Shaping a nanobody against a MaoC-like dehydratase domain

An exposed protein strand poses a mixed chemical problem. Its backbone offers hydrogen bonds to a well-aligned partner, while its side chains set oily groups, which favor burial, beside charges, which are costly to take out of water. The site considered here combines such a strand with nearby loops and a helix. It belongs to a bacterial protein containing an N-terminal MaoC-like dehydratase domain, and the binder is a nanobody of 124 residues.

Target sequence: MKAMPPLEEITALAGHQFPGGRYKIEHWENYLLTGCTGGEVLPNNMVHPVAMFHVPIRGANTSIAEMFELGQAESDLSIIPEYYDWEMFEPLIEEVTYDITGKIVTAERRQNDLGQTYDWLQFCFEMRTPDNTLSARVTMAWQFTRNLL

Starting nanobody: QVQLVESGGGLVQAGGSLRLSCAASGFTVSDYAIGWYRQAPGKQRELVAAITIERIRYYGDSVKGRFTISRGNAKNTVYLQMNSLSVEDTAVYYCARSDNPNGNLFLEEQYNYWGQGTQVTVSS

The two are predicted to dock like this:
């Protein structure tokens, strides 16, 4: 049983591609999401941007749990979200089937200011219309803590 | 009183960079969605970039990859970093505030307060 995954296993994650897939944001989904924010339904079948919090991950046919497993998380509590960067380039529209891709862009072993080791993983998901127009992108960086030494 | 004052515009050569500032008074920038729009002579006003309370960033298609919006809470100011400028970026740039922090910021009608604008001119 290893106290920490080998560095080679972590750095090899860079370039890992998730399965990807398609996701259609249906009207009922947008209606419920919009209602939960206290906002009003947007005109022209536009999707509330809160959808960016879950759609890219689910549409890439992955999950938070699978992302934890890829980084060999010690537990759910060992993960520290460092940042999220959500970028909107076109409005998201209800009933449009988006092509979703996702990958691990960067995977590095680092140390914090206290000398504790963590693995820094950067994920990037993109949503495109069927004509290949990039509509949205989310980039997130998570720290996988390795405080066993 | 709510005010938005743009600054940082001017003349720059193609390929250059500028940083625009939108200084806010009468409200805290981190409590609202803030956007940058631009209008070239003879054209409709278009979204350049916007940032929500949650830091979701919106970009117009023509500036994607070149411009970055950010928020400096200590100075109560929103910034627009403009890189790789071209003649097509010549316009008056306006800062605007939306009263609907959860709205879709591509919709110009979401913005209720507008600054007076700052001129950006890119020479070839």
């Amino acid at each position: 049983m290893k106290a920490m995954p080998p560095l080679e296993e972590i750095t090899a994650l860079a370039g890992h591609q998730f399965p990807g897939g398609r996701y259609k944001i249906e009207h009922w989904e947008n209606y419920l999401l919009t209602g939960c924010t206290g906002g009003e339904v947007l005109p022209n079948n536009m999707v509330h941007p809160v959808a960016m919090f879950h759609v890219p991950i689910r549409g890439a046919n992955t999950s938070i749990a699978e992302m934890f497993e890829l980084g060999q998380a010690e537990s759910d509590l060992s993960i520290i979200p460092e940042y999220y960067d959500w970028e909107m380039f076109e409005p998201l529209i209800e009933e449009v089937t988006y092509d979703i891709t996702g990958k691990i862009v960067t995977a590095e072993r680092r140390q914090n200011d206290l000398g504790q080791t963590y693995d820094w993983l950067q994920f990037c998901f993109e949503m495109r219309t069927p004509d290949n127009t990039l509509s949205a992108r989310v980039t997130m960086a998570w720290q996988f803590t390795r405080n066993l030494l | 009183q709510v005010q938005l004052v743009e600054s940082g515009g001017g003349l720059v050569q193609a390929g250059g960079s500028l940083r625009l500032s939108c200084a806010a008074s009468g409200f805290t920038v981190s409590d609202y969605a803030i956007g940058w729009y631009r209008q070239a002579p003879g054209k409709q006003r278009e979204l350049v970039a916007a940032i929500t309370i949650e830091r979701i960033r919106y970009y117009g298609d023509s500036v994607k990859g070149r411009f970055t919006i950010s928020r400096g809470n200590a100075k109560n100011t929103v910034y627009l970093q403009m890189n790789s400028l071209s003649v097509e970026d010549t316009a008056v740039y306006y800062c605007a505030r939306s009263d609907n922090p959860n709205g879709n910021l591509f919709l110009e009608e979401q913005y209720n307060y507008w600054g007076q604008g700052t001129q950006v001119t890119v020479s070839s």

Every structure and outcome here is computed rather than measured. Residues are numbered sequentially along each chain, without an antibody numbering scheme. Each round mutates the incumbent, the best design so far, and is judged against it.

At the start, the binder's CDR2 loop lies along the target strand. Binder R57 forms backbone hydrogen bonds with target W86 and M88, and binder Y59 does so with M88. From CDR3, F106 rests on the target stretch from M88 to P91, while N104 and L107 reach target M46. In the framework, K64 touches target F89, and D61 sits near the like charge of target E90.

Where Y58->R is made in CDR2, the binder's predicted affinity slips. The tyrosine lies against target M88, whereas the arginine variant cannot be placed reliably. A flexible, charged side chain is plausibly a poor substitute for a ring beside a nonpolar methionine. The starting design remains the incumbent.

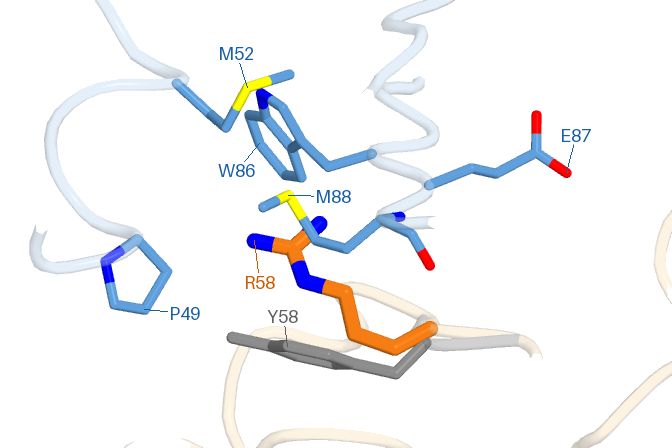
Y58->R overlaid on the earlier pose near target P49, W86 and M88, with the old side chain gray, the new one orange and target residues blue. Each close-up shows one of several predicted models, with close polar atoms joined by dashes; only those that persist from model to model count as bonds in the text.

The next round tests F106->M in CDR3, and the computed verdict is an impaired binder. Phenylalanine covers target M88, F89, E90 and P91, but no dependable complex emerges with methionine. Since both are hydrophobic, the result suggests that a broad, rigid face matters here as well as oiliness.

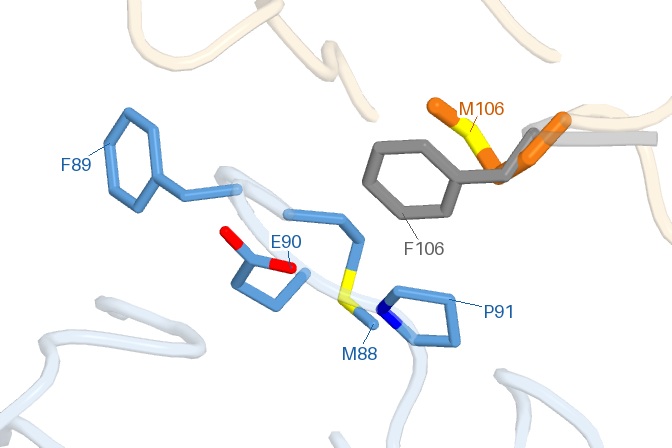
F106->M overlaid on the earlier pose beside target M88, F89, E90 and P91.

Binding is next evaluated for E54->D with I56->K, a CDR2 pair that hurts it in the prediction. Binder E54 only grazes target W86, while I56 nestles against target F53 and W86. The variant's placement is uncertain. Putting a lysine charge into that nonpolar contact is a likely cost, although the mutations are not tested separately.

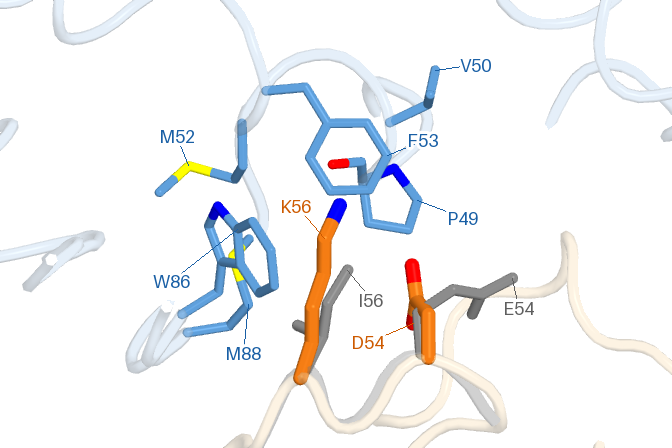
I56->K and E54->D overlaid on the earlier pose near target P49, F53, W86 and M88.

Relative to the incumbent, F106->N seems to disfavor formation of the modelled complex. Asparagine is small and polar, so it probably cannot replace the ring's broad contact with target M88 through P91. The variant has no trustworthy pose in which to check this, and F106 stays.

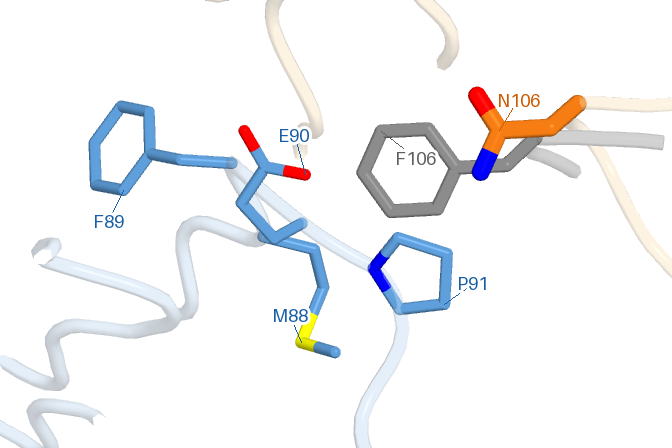
F106->N superimposed on the earlier pose beside target M88 through P91.

Y59->F in CDR2, compared with the incumbent, produces tighter predicted binding. Either ring lies against target E87 and F89, and the backbone hydrogen bond with target M88 persists. Nearby, binder I56 gains contact with M88. Removing the hydroxyl may spare the cost of dehydrating a polar group, or let the loop settle differently. F59 is carried forward.

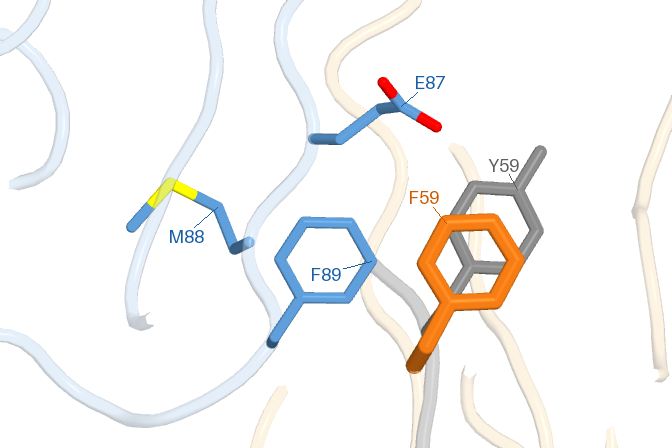
Y59->F beside target E87, M88 and F89.

With F106->Y in CDR3, expected affinity drops. The added hydroxyl forms a hydrogen bond to the backbone of target E90, and the ring still meets E90 and P91, but it loses M88 and F89. The new bond apparently fails to repay the lost nonpolar contact, so the mutation is set aside.

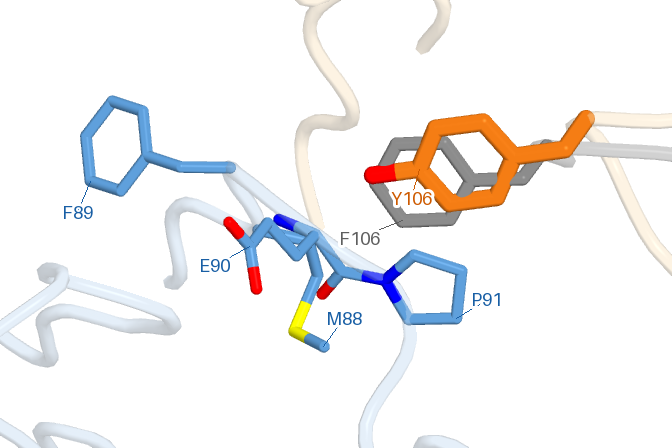
F106->Y against target M88, F89, E90 and P91.

For the CDR3 variant N102->Y, the predicted verdict is an equivalent binder. The asparagine's hydrogen bond to target T37 disappears, while a backbone hydrogen bond to target H48 survives. This suggests that the T37 bond adds little, as is common when water can serve as an alternative partner. The incumbent keeps N102.

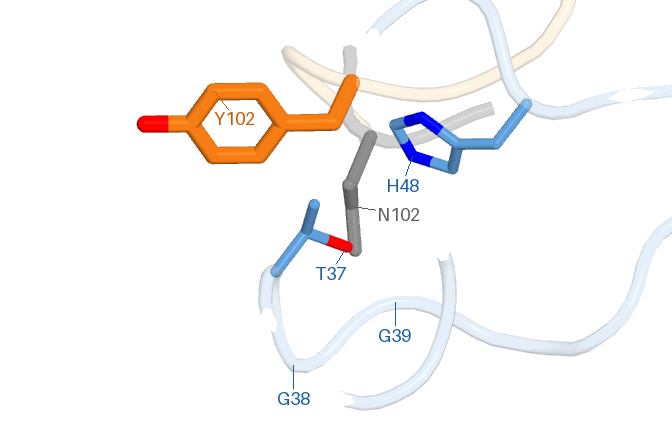
N102->Y near target T37, G38, G39 and H48.

Evaluated together, I56->V and F59->T in CDR2 neither help nor hurt computed binding. Valine keeps the isoleucine's current contacts with target W86 and M88 and adds P49. Threonine gives up the ring's packing and the backbone bond, merely brushing target M88 and F89.

The surroundings shift too. Binder T52 reaches target P49, binder Y58 moves from target M88 to F89, binder F106 loses F89, and binder D61 is no longer close to target E90. Gains and losses may cancel, so neither mutation can be assumed neutral alone. The incumbent stands.

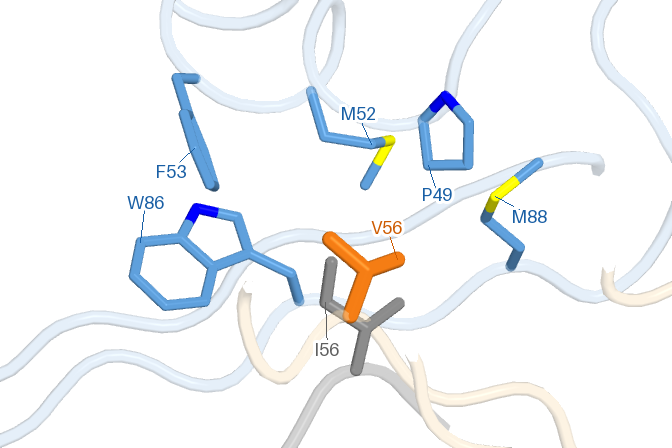
I56->V among target P49, M52, F53, W86 and M88.

Against the incumbent, I53->P in CDR2 seems to favor the modelled complex. Neither residue has a lasting contact with the target, so the effect is presumably indirect: proline restricts the backbone and may hold the loop in a useful shape. Binder N102 now leans on target H48, and binder D61 leaves the vicinity of target E90, though binder N104 and L107 lose target L42 and P43, respectively. P53 joins F59 in the incumbent.

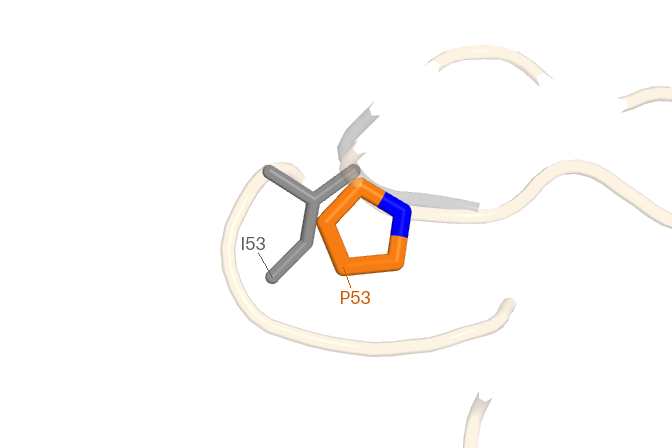
I53->P in the binder, with no target residue near enough to be drawn.

Combining R57->E and Y58->H in CDR2 produces much looser predicted binding. In the incumbent, R57 forms salt bridges with target D85 and E87 in addition to its backbone bonds, and Y58 rests on target M88. The variant yields no reliable arrangement. Glutamate would be expected to repel those acidic neighbors, but the histidine may share the blame.

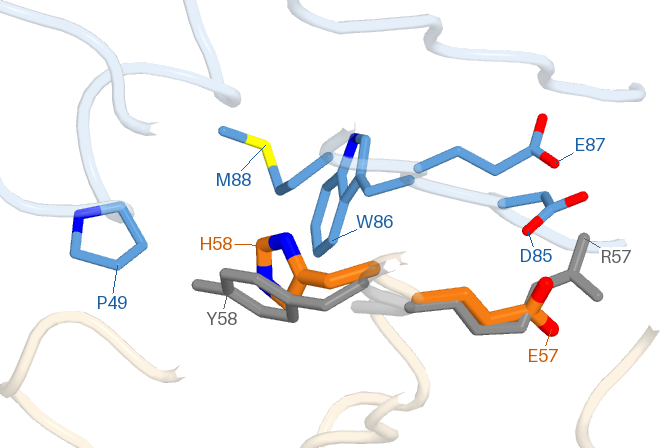
R57->E and Y58->H overlaid on the earlier pose near target P49 and D85 through M88.

Where N102->G is made in CDR3, modelled affinity falls. Asparagine sits against target H48, whereas glycine only skims L42 and H48. Since tyrosine is tolerated here in an earlier incumbent, the position may simply need a side chain, whether to supply contact or to limit the loop's flexibility.

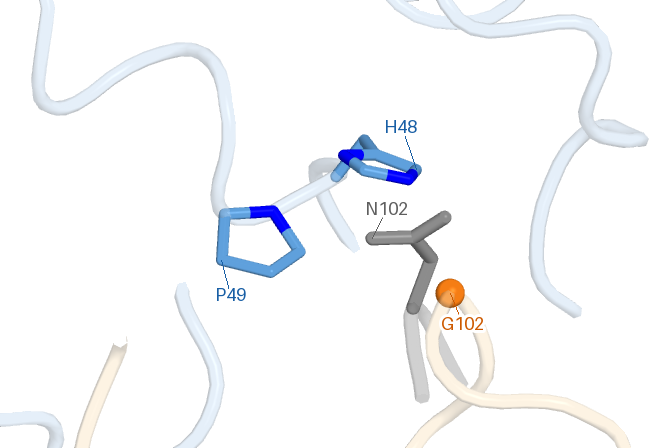
N102->G beside target H48 and P49.

For R57->Y in CDR2, the computed verdict is a severely impaired binder. Tyrosine cannot reproduce the arginine's salt bridges to target D85 and E87, and the variant's binding geometry is unresolved. Its backbone could in principle still pair with the strand, which points to the positive side chain as the important loss.

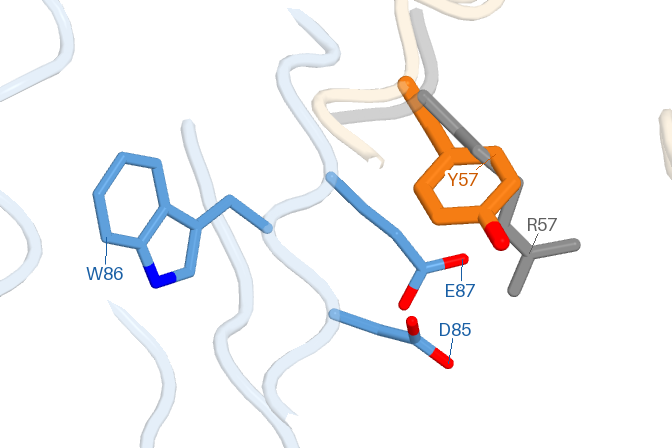
R57->Y near target D85, W86 and E87.

The following round evaluates Y58->F in CDR2, which greatly hurts predicted binding. The ring keeps target M88 and adds P49, while binder D61 returns to the neighborhood of target E90. That repulsion may contribute, but the contacts do not explain so large a loss. Removing a hydroxyl thus has opposite predicted effects at adjacent binder positions, and Y58 stays.

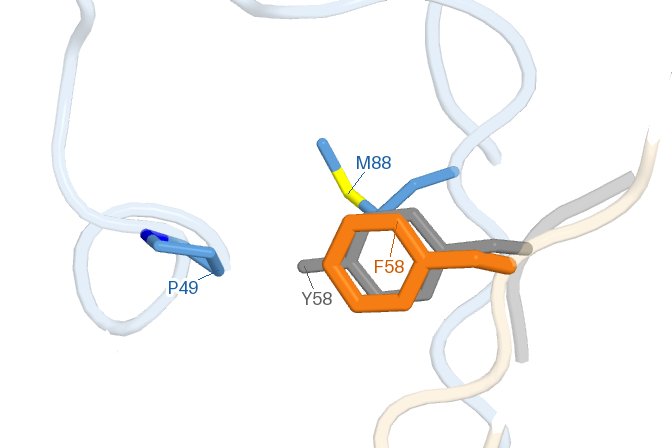
Y58->F beside target P49 and M88.

Relative to the incumbent, G103->E in CDR3 appears to disfavor the computed complex. Glycine lightly touches target L42 and M46, and glutamate makes only a glancing contact with P49. Binder D61 again approaches target E90. The loop may need glycine's backbone freedom, or extra negative charge may suit this acidic site poorly.

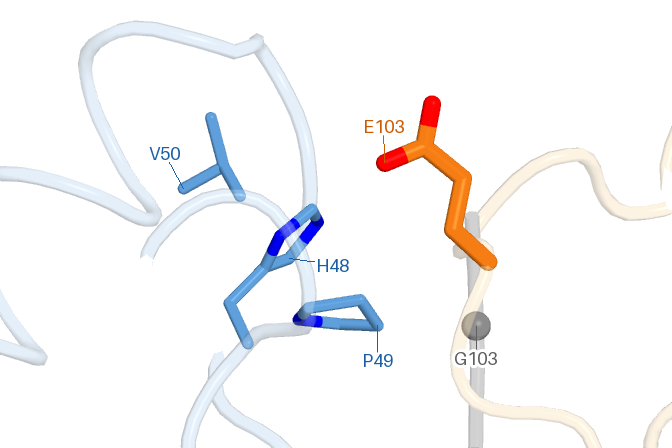
G103->E near target H48, P49 and V50, with the old binder overlaid on the new pose.

T52->S in CDR2 with F106->W in CDR3 produces much tighter predicted binding than the incumbent. Binder position 52 has no persistent target contact before or after. Tryptophan covers the same target stretch as phenylalanine, M88 through P91, and binder I56 regains target F53. The larger ring plausibly fills this surface better, although serine could help by adjusting CDR2, and their shares cannot be separated. Both mutations are carried forward.

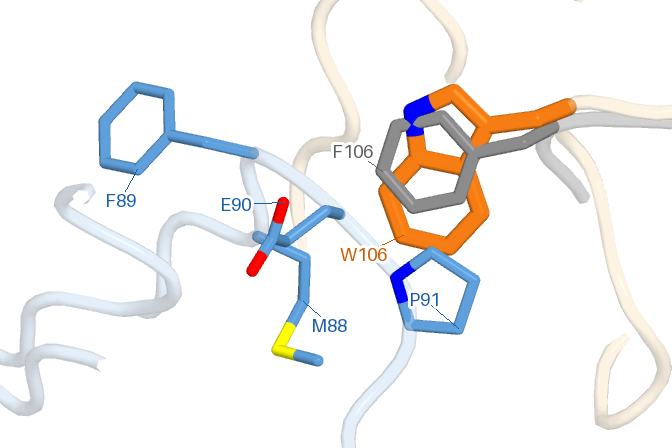
F106->W against target M88, F89, E90 and P91.

When N102->V and W106->L are made in CDR3, expected affinity falls sharply. In the incumbent, N102 contacts target H48 and P49, and W106 spans target M88 through P91. The variant cannot be positioned with confidence. Losing the aromatic face would fit the methionine and asparagine results at binder position 106, but the valine may also carry a cost.

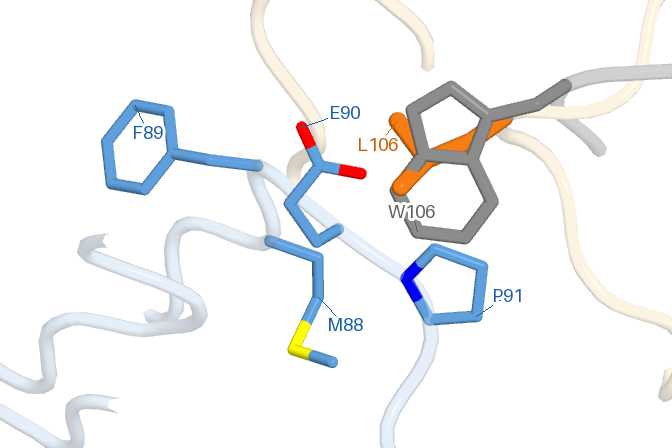
W106->L beside target M88 through P91.

For L107->Y in CDR3, the predicted verdict is a greatly impaired binder. Leucine by now has no stable target contact, while tyrosine forms a hydrogen bond to target N44 and lies against M46. Binder I56 and W106 also gain target M88 and M46, respectively. However, binder N102 loses target P49, and binder D61 closes on target E90. These shifts do not clearly account for the size of the drop, a reminder that added contacts need not improve a design.

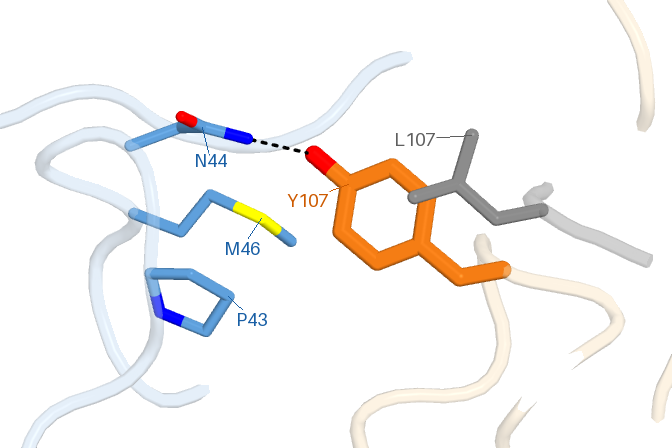
L107->Y near target P43, N44 and M46.

The best design overall carries T52->S, I53->P, Y59->F and F106->W. It is predicted to bind far better than the start, and its interface is modelled with confidence.

Final nanobody: QVQLVESGGGLVQAGGSLRLSCAASGFTVSDYAIGWYRQAPGKQRELVAAISPERIRYFGDSVKGRFTISRGNAKNTVYLQMNSLSVEDTAVYYCARSDNPNGNLWLEEQYNYWGQGTQVTVSS

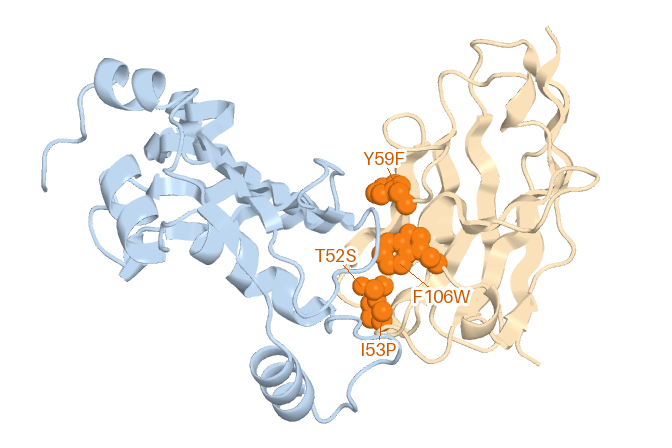
The final complex, with the target pale blue, the binder pale orange and side chains that differ from the start as orange spheres.

The predictions favor a binder whose CDR2 backbone pairs with target W86 and M88. Along that loop, they favor a nonpolar residue at 56 against target P49, F53 and W86, arginine at 57 facing target D85 and E87, and tyrosine at 58 on target M88. Phenylalanine is preferred to tyrosine at 59, although threonine is tolerated alongside V56. Proline at 53 seems to support the loop indirectly.

In CDR3, the predictions favor a large aromatic side chain without a hydroxyl at 106, covering target M88 through P91. Tryptophan, tested together with S52, fares best. They also favor retaining a side chain at 102 near target H48, glycine over glutamate at 103, and leucine over tyrosine at 107. The changes to avoid are removing the positive charge at 57, replacing the tyrosine at 58 and giving up the ring at 106. More tentatively, the predictions argue against a charge at 56 and against poses that bring binder D61 close to target E90.